Fitting a minibinder to a Sphingomonas RskA-domain protein

A proline sits at the end of a threonine-rich target loop, just ahead of a pair of valines, its ring offering a rigid, nonpolar surface. It belongs to an anti-sigma K factor RskA C-terminal domain-containing protein from Sphingomonas sp. All structures here are modelled, and every effect on binding is a computed judgment rather than a measurement.

The target, possibly one domain of the full protein: MLVAALGTEKPVPAVFEPATGRLRLAGSPAVAAGRVAQLWVIGGDATPHALGLLGDGDNALVLTGVDAARLVAGATLAVSDEPPGGSPQSTPTGPVVATGALRAV

The starting design, a 91-residue helical minibinder: SREEELFLEALSGLAIALFSGEVEDPEPYLESYRKAAAASPEARREALRRKVEQYRRVVRRYRGDPELVRRARRVIRIFERLIREVEEEEQ

This is the structural model for those sequences.
């Protein structure tokens, strides 16, 4: 089980279960009106990799393969503020508005 | 171009590391940034300036969250220094 807290003043808890690939967020970091929150992981290669778009309220994603393998202790989860539909590129095009490092529990 | 894409990728990773403040060692991110310098100086300056403006908007939008503002300002300060370094390379 890996956990992170995304953000600063009112952090969004994130819990990843490696055995199932389930990633759950209790909420979503705020983004500007008309924009979407996009979740990323960054680790040893210094490159952000997209994990999915976040909706209002709680979020659940099922990660498989290479995406799931990137979620290890010490990796950073990040949320960026993106156009509708998410970044048009393989990396964030909008600003990062929340981060949290994964840790084992 | 491919060179511009690689630069934007490195810049995105560096911005996350600087914003986070929880990354123990930012040097791999800085190294990735420096390795991605095949894009022209003009393209690199433009990409950096766009990021600075993005984070200036974050500072304005989130001014009620002092820690978030502090993190955004850290990104701004470092990227403004990188712009000056690119300008110095052209000398």

That proline, Pro95, lies against the binder's third helix. Binder Ile16, in the first helix, rests among target Ile42, Pro48, Ala78 and Val96, while the second and fourth helices reach target Ala46 and Thr8, respectively. Each candidate mutates the current lead, initially the starting design, and is compared with it.

We begin with G13L, whose predicted effect is strongly unfavorable for binding. Gly13, in the first helix, only grazes target Ile42, Ala46 and Pro48, and with leucine no reliable complex emerges. The helix probably passes too close to the target here to fit a large side chain.

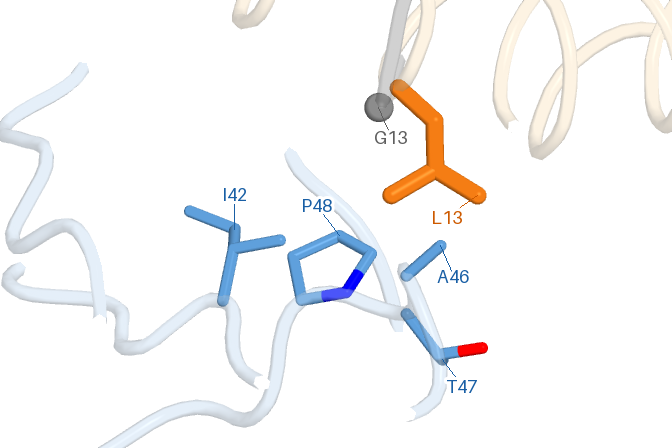
G13L near target Ile42, Ala46, Thr47 and Pro48, with the old side chain gray, the new one orange and target residues blue. Here and below, any dashes link polar atoms that lie close in one sampled model; some don't hold up in repeat predictions, and the text doesn't count them.

If we introduce Q54N, we can expect tighter binding. Like the glutamine, this third-helix asparagine hydrogen-bonds to the target's Thr93 backbone and lies against Gly94 and Pro95. Its shorter reach may let the loop settle differently: binder Lys51 gains a bond to the target's Pro92 backbone, while binder Glu9 and Ser12 give up hydrogen bonds and gain contact with target Thr47 and Thr91, respectively. This becomes the current lead.

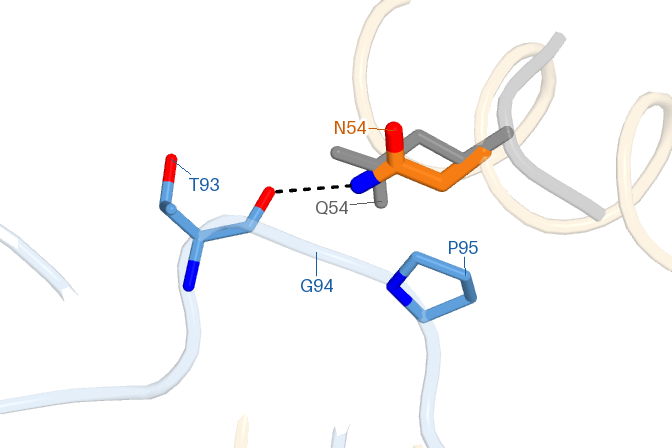
Q54N beside target Thr93, Gly94 and Pro95.

With S32L+N54Y applied, predicted binding is sharply reduced. Ser32, in the second helix, only brushes target Ala46, whereas Asn54 bonds to the Thr93 backbone. The candidate finds no dependable placement. Tyrosine may crowd the loop, though the two mutations cannot be separated.

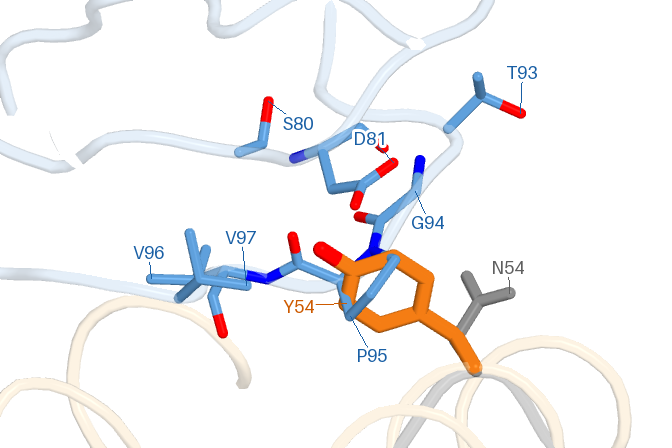
N54Y laid onto the earlier design's pose, near target Asp81 and Thr93 through Val97.

Y62F leaves predicted affinity far below the current lead's. Tyr62, in a binder loop, hydrogen-bonds to the target's Ala30 backbone and leans on Val97. Phenylalanine lacks the hydroxyl and hardly reaches either, despite a new salt bridge from binder Arg61 to target Asp81. The hydroxyl appears to anchor the ring.

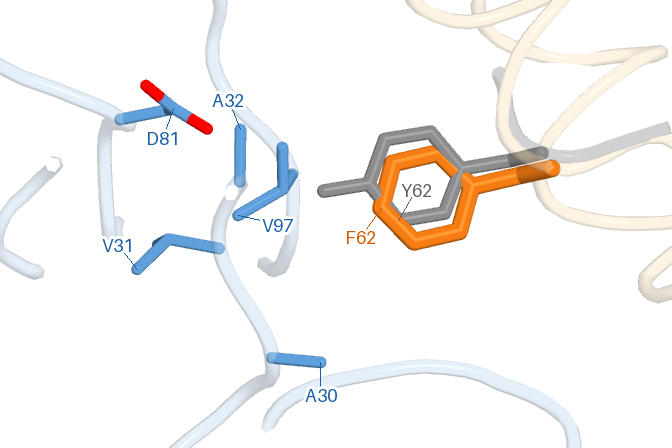
Y62F near target Ala30, Val31, Ala32, Asp81 and Val97.

For E9Q+Y29F+L68K, the computed effect is favorable. Binder Gln9 sheds a charge but stays against target Thr47 and Thr91, and Phe29 keeps the tyrosine's nonpolar contact with Ile42 and Ala46. In the fourth helix, Lys68 bonds to the target's Val97 backbone, which leucine's side chain cannot do. No mutation can claim the gain alone, and all three enter the current lead.

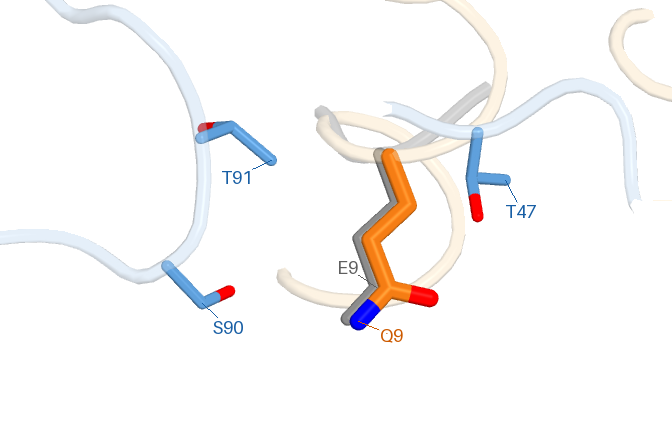
E9Q beside target Thr47, Ser90 and Thr91.

Introducing E22M+D65N+R71F should give much looser binding. The binder adopts a different pose, with its loop residue 22 leaving target Ala101 for Val15 and Arg24 through Ala26. Asn65 and Phe71 lose their predecessors' contacts with target Thr8, including the Asp65 hydrogen bond. Giving up polar groups at both edges may unseat the binder.

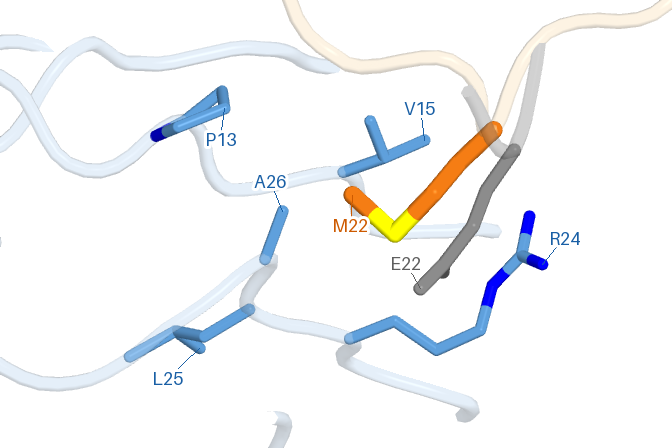
E22M with the old binder laid onto the new pose, near target Pro13, Val15, Arg24, Leu25 and Ala26.

With E22S+R71H, binding is presumably maintained. Ser22 loses the glutamate's bond to the target's Ala101 backbone, and His71 no longer holds Thr8. Both contacts therefore look dispensable, and the current lead stays.

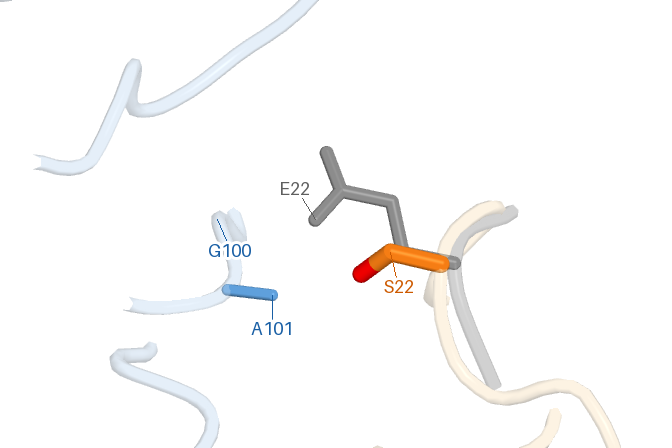
E22S near target Gly100 and Ala101.

S20T+E22D roughly retains the current lead's predicted affinity. Thr20, in the first helix, adds a hydrogen bond to target Thr99, and Asp22 preserves the Ala101 bond. Binder Phe19 regains contact with Thr99, but Ile16 loses Ile42, so the changes may cancel. Neither mutation is kept.

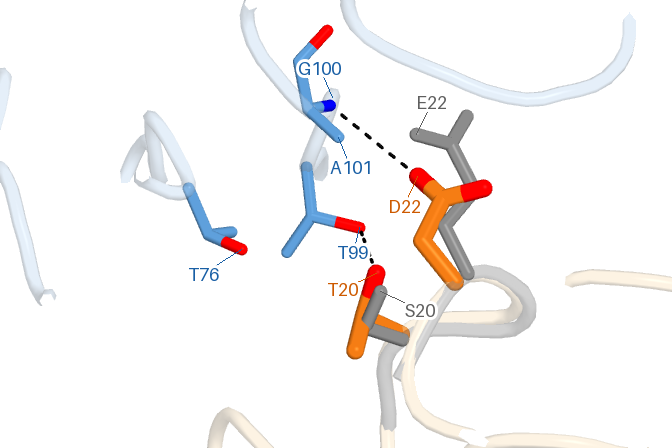
S20T+E22D beside target Thr76, Thr99, Gly100 and Ala101.

The modelled effect of F29W+K68Y is strongly unfavorable. Trp29 still meets target Ile42 and Ala46, and Tyr68 keeps the Val97 backbone bond while also resting on that valine. Binder Tyr62 loses its own Val97 contact, suggesting that the rings compete, though this hardly explains so large a drop.

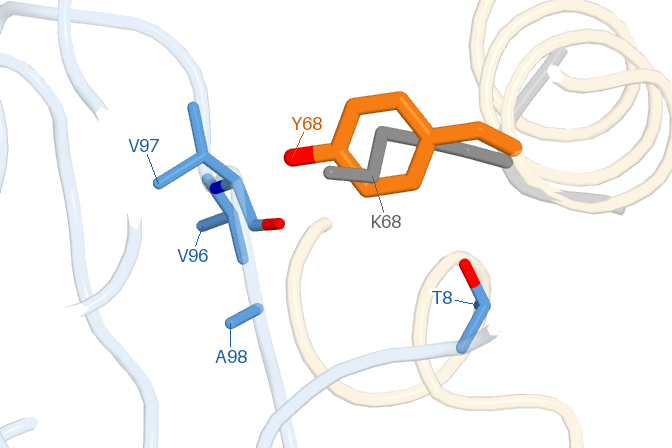
K68Y near target Thr8, Val96, Val97 and Ala98.

If we make E22I+D65N, the prediction is far weaker binding. The lead's Glu22 and Asp65 bond to target Ala101 and Thr8, respectively, and this candidate has no trustworthy pose. Since position 22 accepts serine and aspartate, suspicion falls on the recurring D65N, although a nonpolar residue at 22 accompanies it both times.

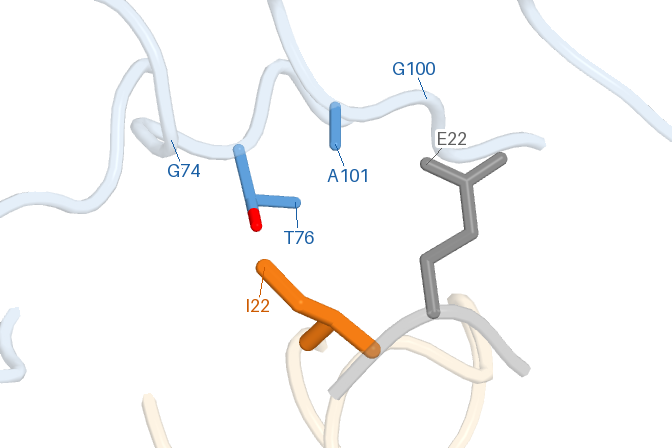
E22I laid onto the earlier design's pose, near target Gly74, Thr76, Gly100 and Ala101.

With E22Y+R57H in place, binding is predicted to be reduced. Tyr22 keeps the Ala101 bond, adds one to target Thr76 and covers Gly100, while third-helix His57 gives up the arginine's faint touch on Pro95. Binder Ile16 also loses Ile42. Added contacts at the rim may come at the center's expense.

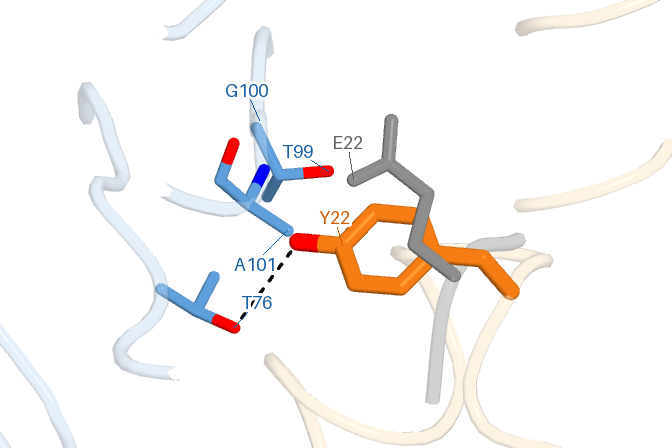
E22Y beside target Thr76, Thr99, Gly100 and Ala101.

F19L+N54W greatly diminishes computed affinity. In the first helix, Leu19 keeps target Val96 but loses Val97. Trp54 lies along Thr93 through Pro95 without the asparagine's backbone bond, and the Lys51 bond to target Pro92 disappears too. Bulk seems a poor substitute for hydrogen bonding on this loop, although Leu19 may share the blame.

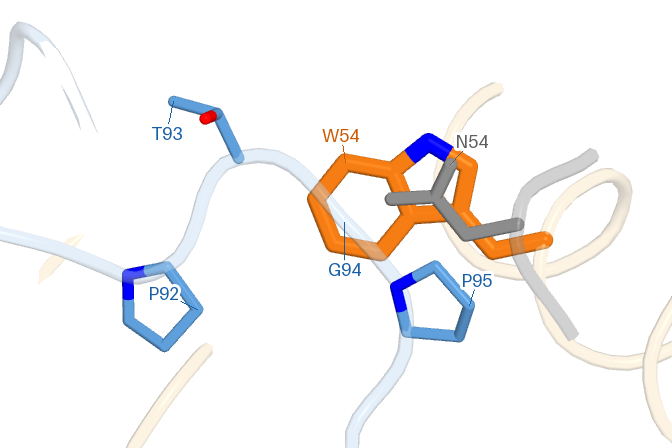
N54W beside target Pro92, Thr93, Gly94 and Pro95.

For S12N+Y55E+R71I, the predicted effect is severely unfavorable, with no convincing complex. In the lead, Ser12 nestles against target Pro48 and Thr91, Tyr55 covers Pro95 and bonds to the Val96 backbone, and Arg71 touches Thr8. Replacing a central aromatic ring with a charge is a plausible cause, but is not isolated.

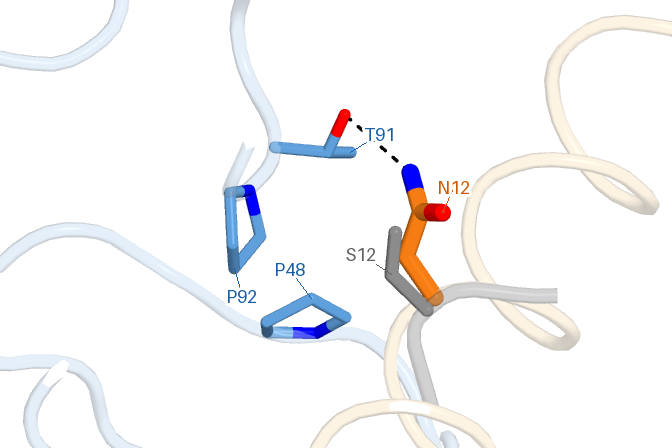
S12N near target Pro48, Thr91 and Pro92.

Introducing Q9E+G13A+E22T is expected to loosen binding considerably. Binder Glu9 loses target Thr47, and Thr22 touches Ala101 without bonding. Ala13 presses on target Pro48, while binder Ser12 loses that proline and bonds to Thr91. Even a methyl group may crowd position 13, though the restored charge could also matter.

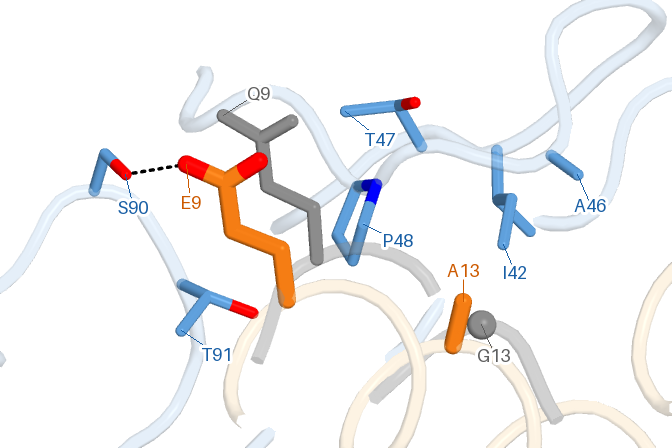
Q9E+G13A near target Ile42, Ala46, Thr47, Pro48, Ser90 and Thr91.

With P28R+S32K applied, binding is presumably enhanced. These second-helix positions previously offered little contact. Now Arg28 bonds to the backbone of target Gly43 and Gly44, while Lys32 bonds to the Asp45 backbone and Thr47 and lies across Ala46. Long, positive hydrogen-bond donors plausibly suit this acidic loop's exposed carbonyls. Although binder Glu22 releases Ala101, the pair joins the current lead.

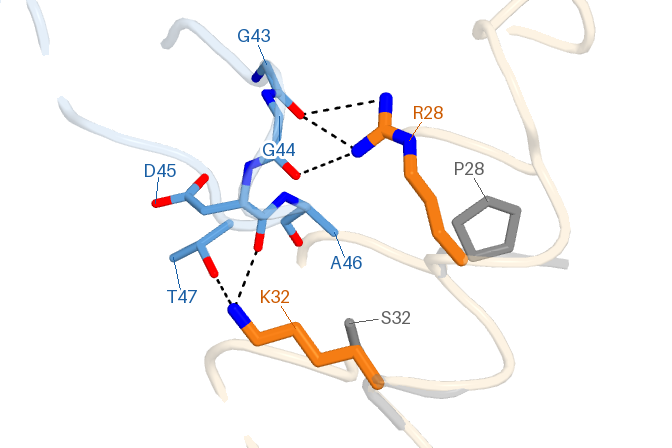
P28R+S32K beside target Gly43 through Thr47.

I16F puts predicted affinity far beneath the current lead's. Phenylalanine keeps isoleucine's partners, target Ile42, Pro48, Ala78 and Val96, and also reaches Trp40 and Pro92, while distant binder Arg71 loses Thr8. The ring may overfill the hollow and shift the binder, so touching more need not mean fitting better.

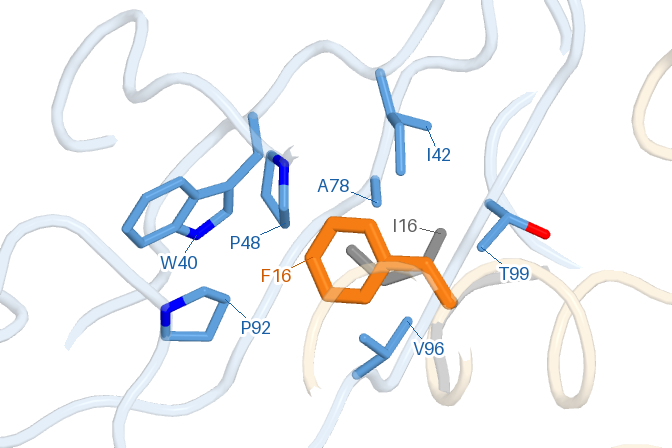
I16F among target Trp40, Ile42, Pro48, Ala78, Pro92, Val96 and Thr99.

The computed effect of S12Y+S20D+R61A is strongly unfavorable, and no credible pose remains. The mutations put a ring where serine meets target Pro48 and Thr91, place a charge by Thr99, and remove the arginine's bond to the Val31 backbone. Any of these could be responsible.

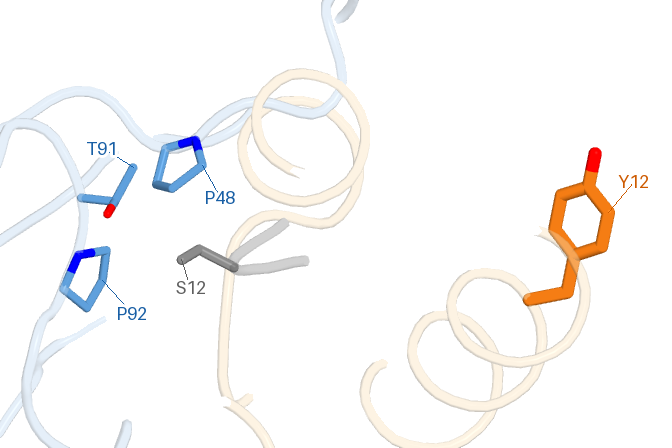
S12Y laid onto the earlier design's pose, near target Pro48, Thr91 and Pro92.

If we introduce K68R, the prediction is steady binding. Arginine keeps the charge but only skims target Thr8 and Val97, losing the lysine's backbone bond. That bond seems not to be essential, and the current lead retains lysine.

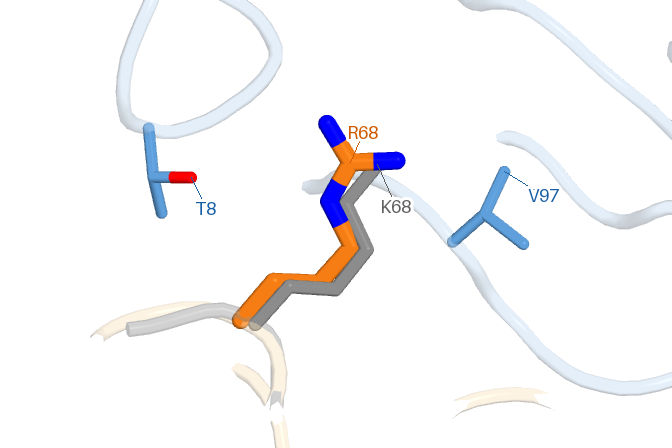
K68R near target Thr8 and Val97.

With R28P+K32L, modelled binding is reduced. Pro28 makes no lasting contact, and Leu32 rests on target Ala46 but cannot form the lysine's hydrogen bonds. This supports a polar grip on the Gly43 loop, without showing which position matters more.

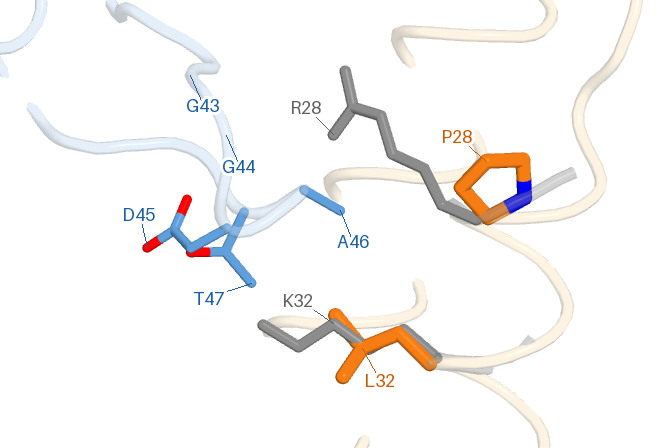
R28P+K32L beside target Gly43 through Thr47.

The best design overall carries E9Q+P28R+Y29F+S32K+Q54N+L68K. It is predicted to bind far better than the starting design, through a confidently modelled interface.

Its sequence: SREEELFLQALSGLAIALFSGEVEDPERFLEKYRKAAAASPEARREALRRKVENYRRVVRRYRGDPEKVRRARRVIRIFERLIREVEEEEQ

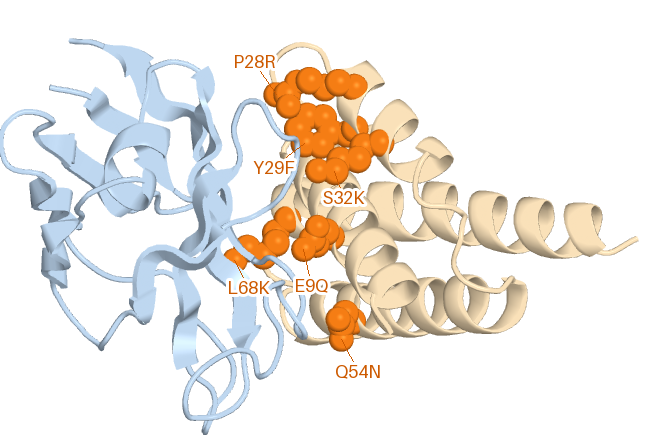
The whole final complex, with the target pale blue, the binder pale orange and side chains that differ from the start as orange spheres.

For this target, the predictions favor a snug nonpolar center surrounded by hydrogen bonds to the target's backbone. At the center, the binder's Ile16 fills the hollow by target Ile42 and Val96, with Gly13 and Ser12 staying small beside Pro48. Binder Phe19, Phe29, Tyr55 and Val58 cover the neighboring nonpolar surface, including target Pro95.

Around that center, the predictions favor a short amide at binder position 54 for target Thr93, the Tyr62 hydroxyl for Ala30, and long basic side chains at 28 and 32 for the loop from Gly43 to Thr47. Binder Gln9 and Asp65 look worth keeping, on less direct evidence, while positions 22, 68 and 71 tolerate some polar replacements. They disfavor bulk at 13 and 16, loss of the hydroxyl at 62 and, more tentatively, larger residues at 12 or aromatic rings at 54.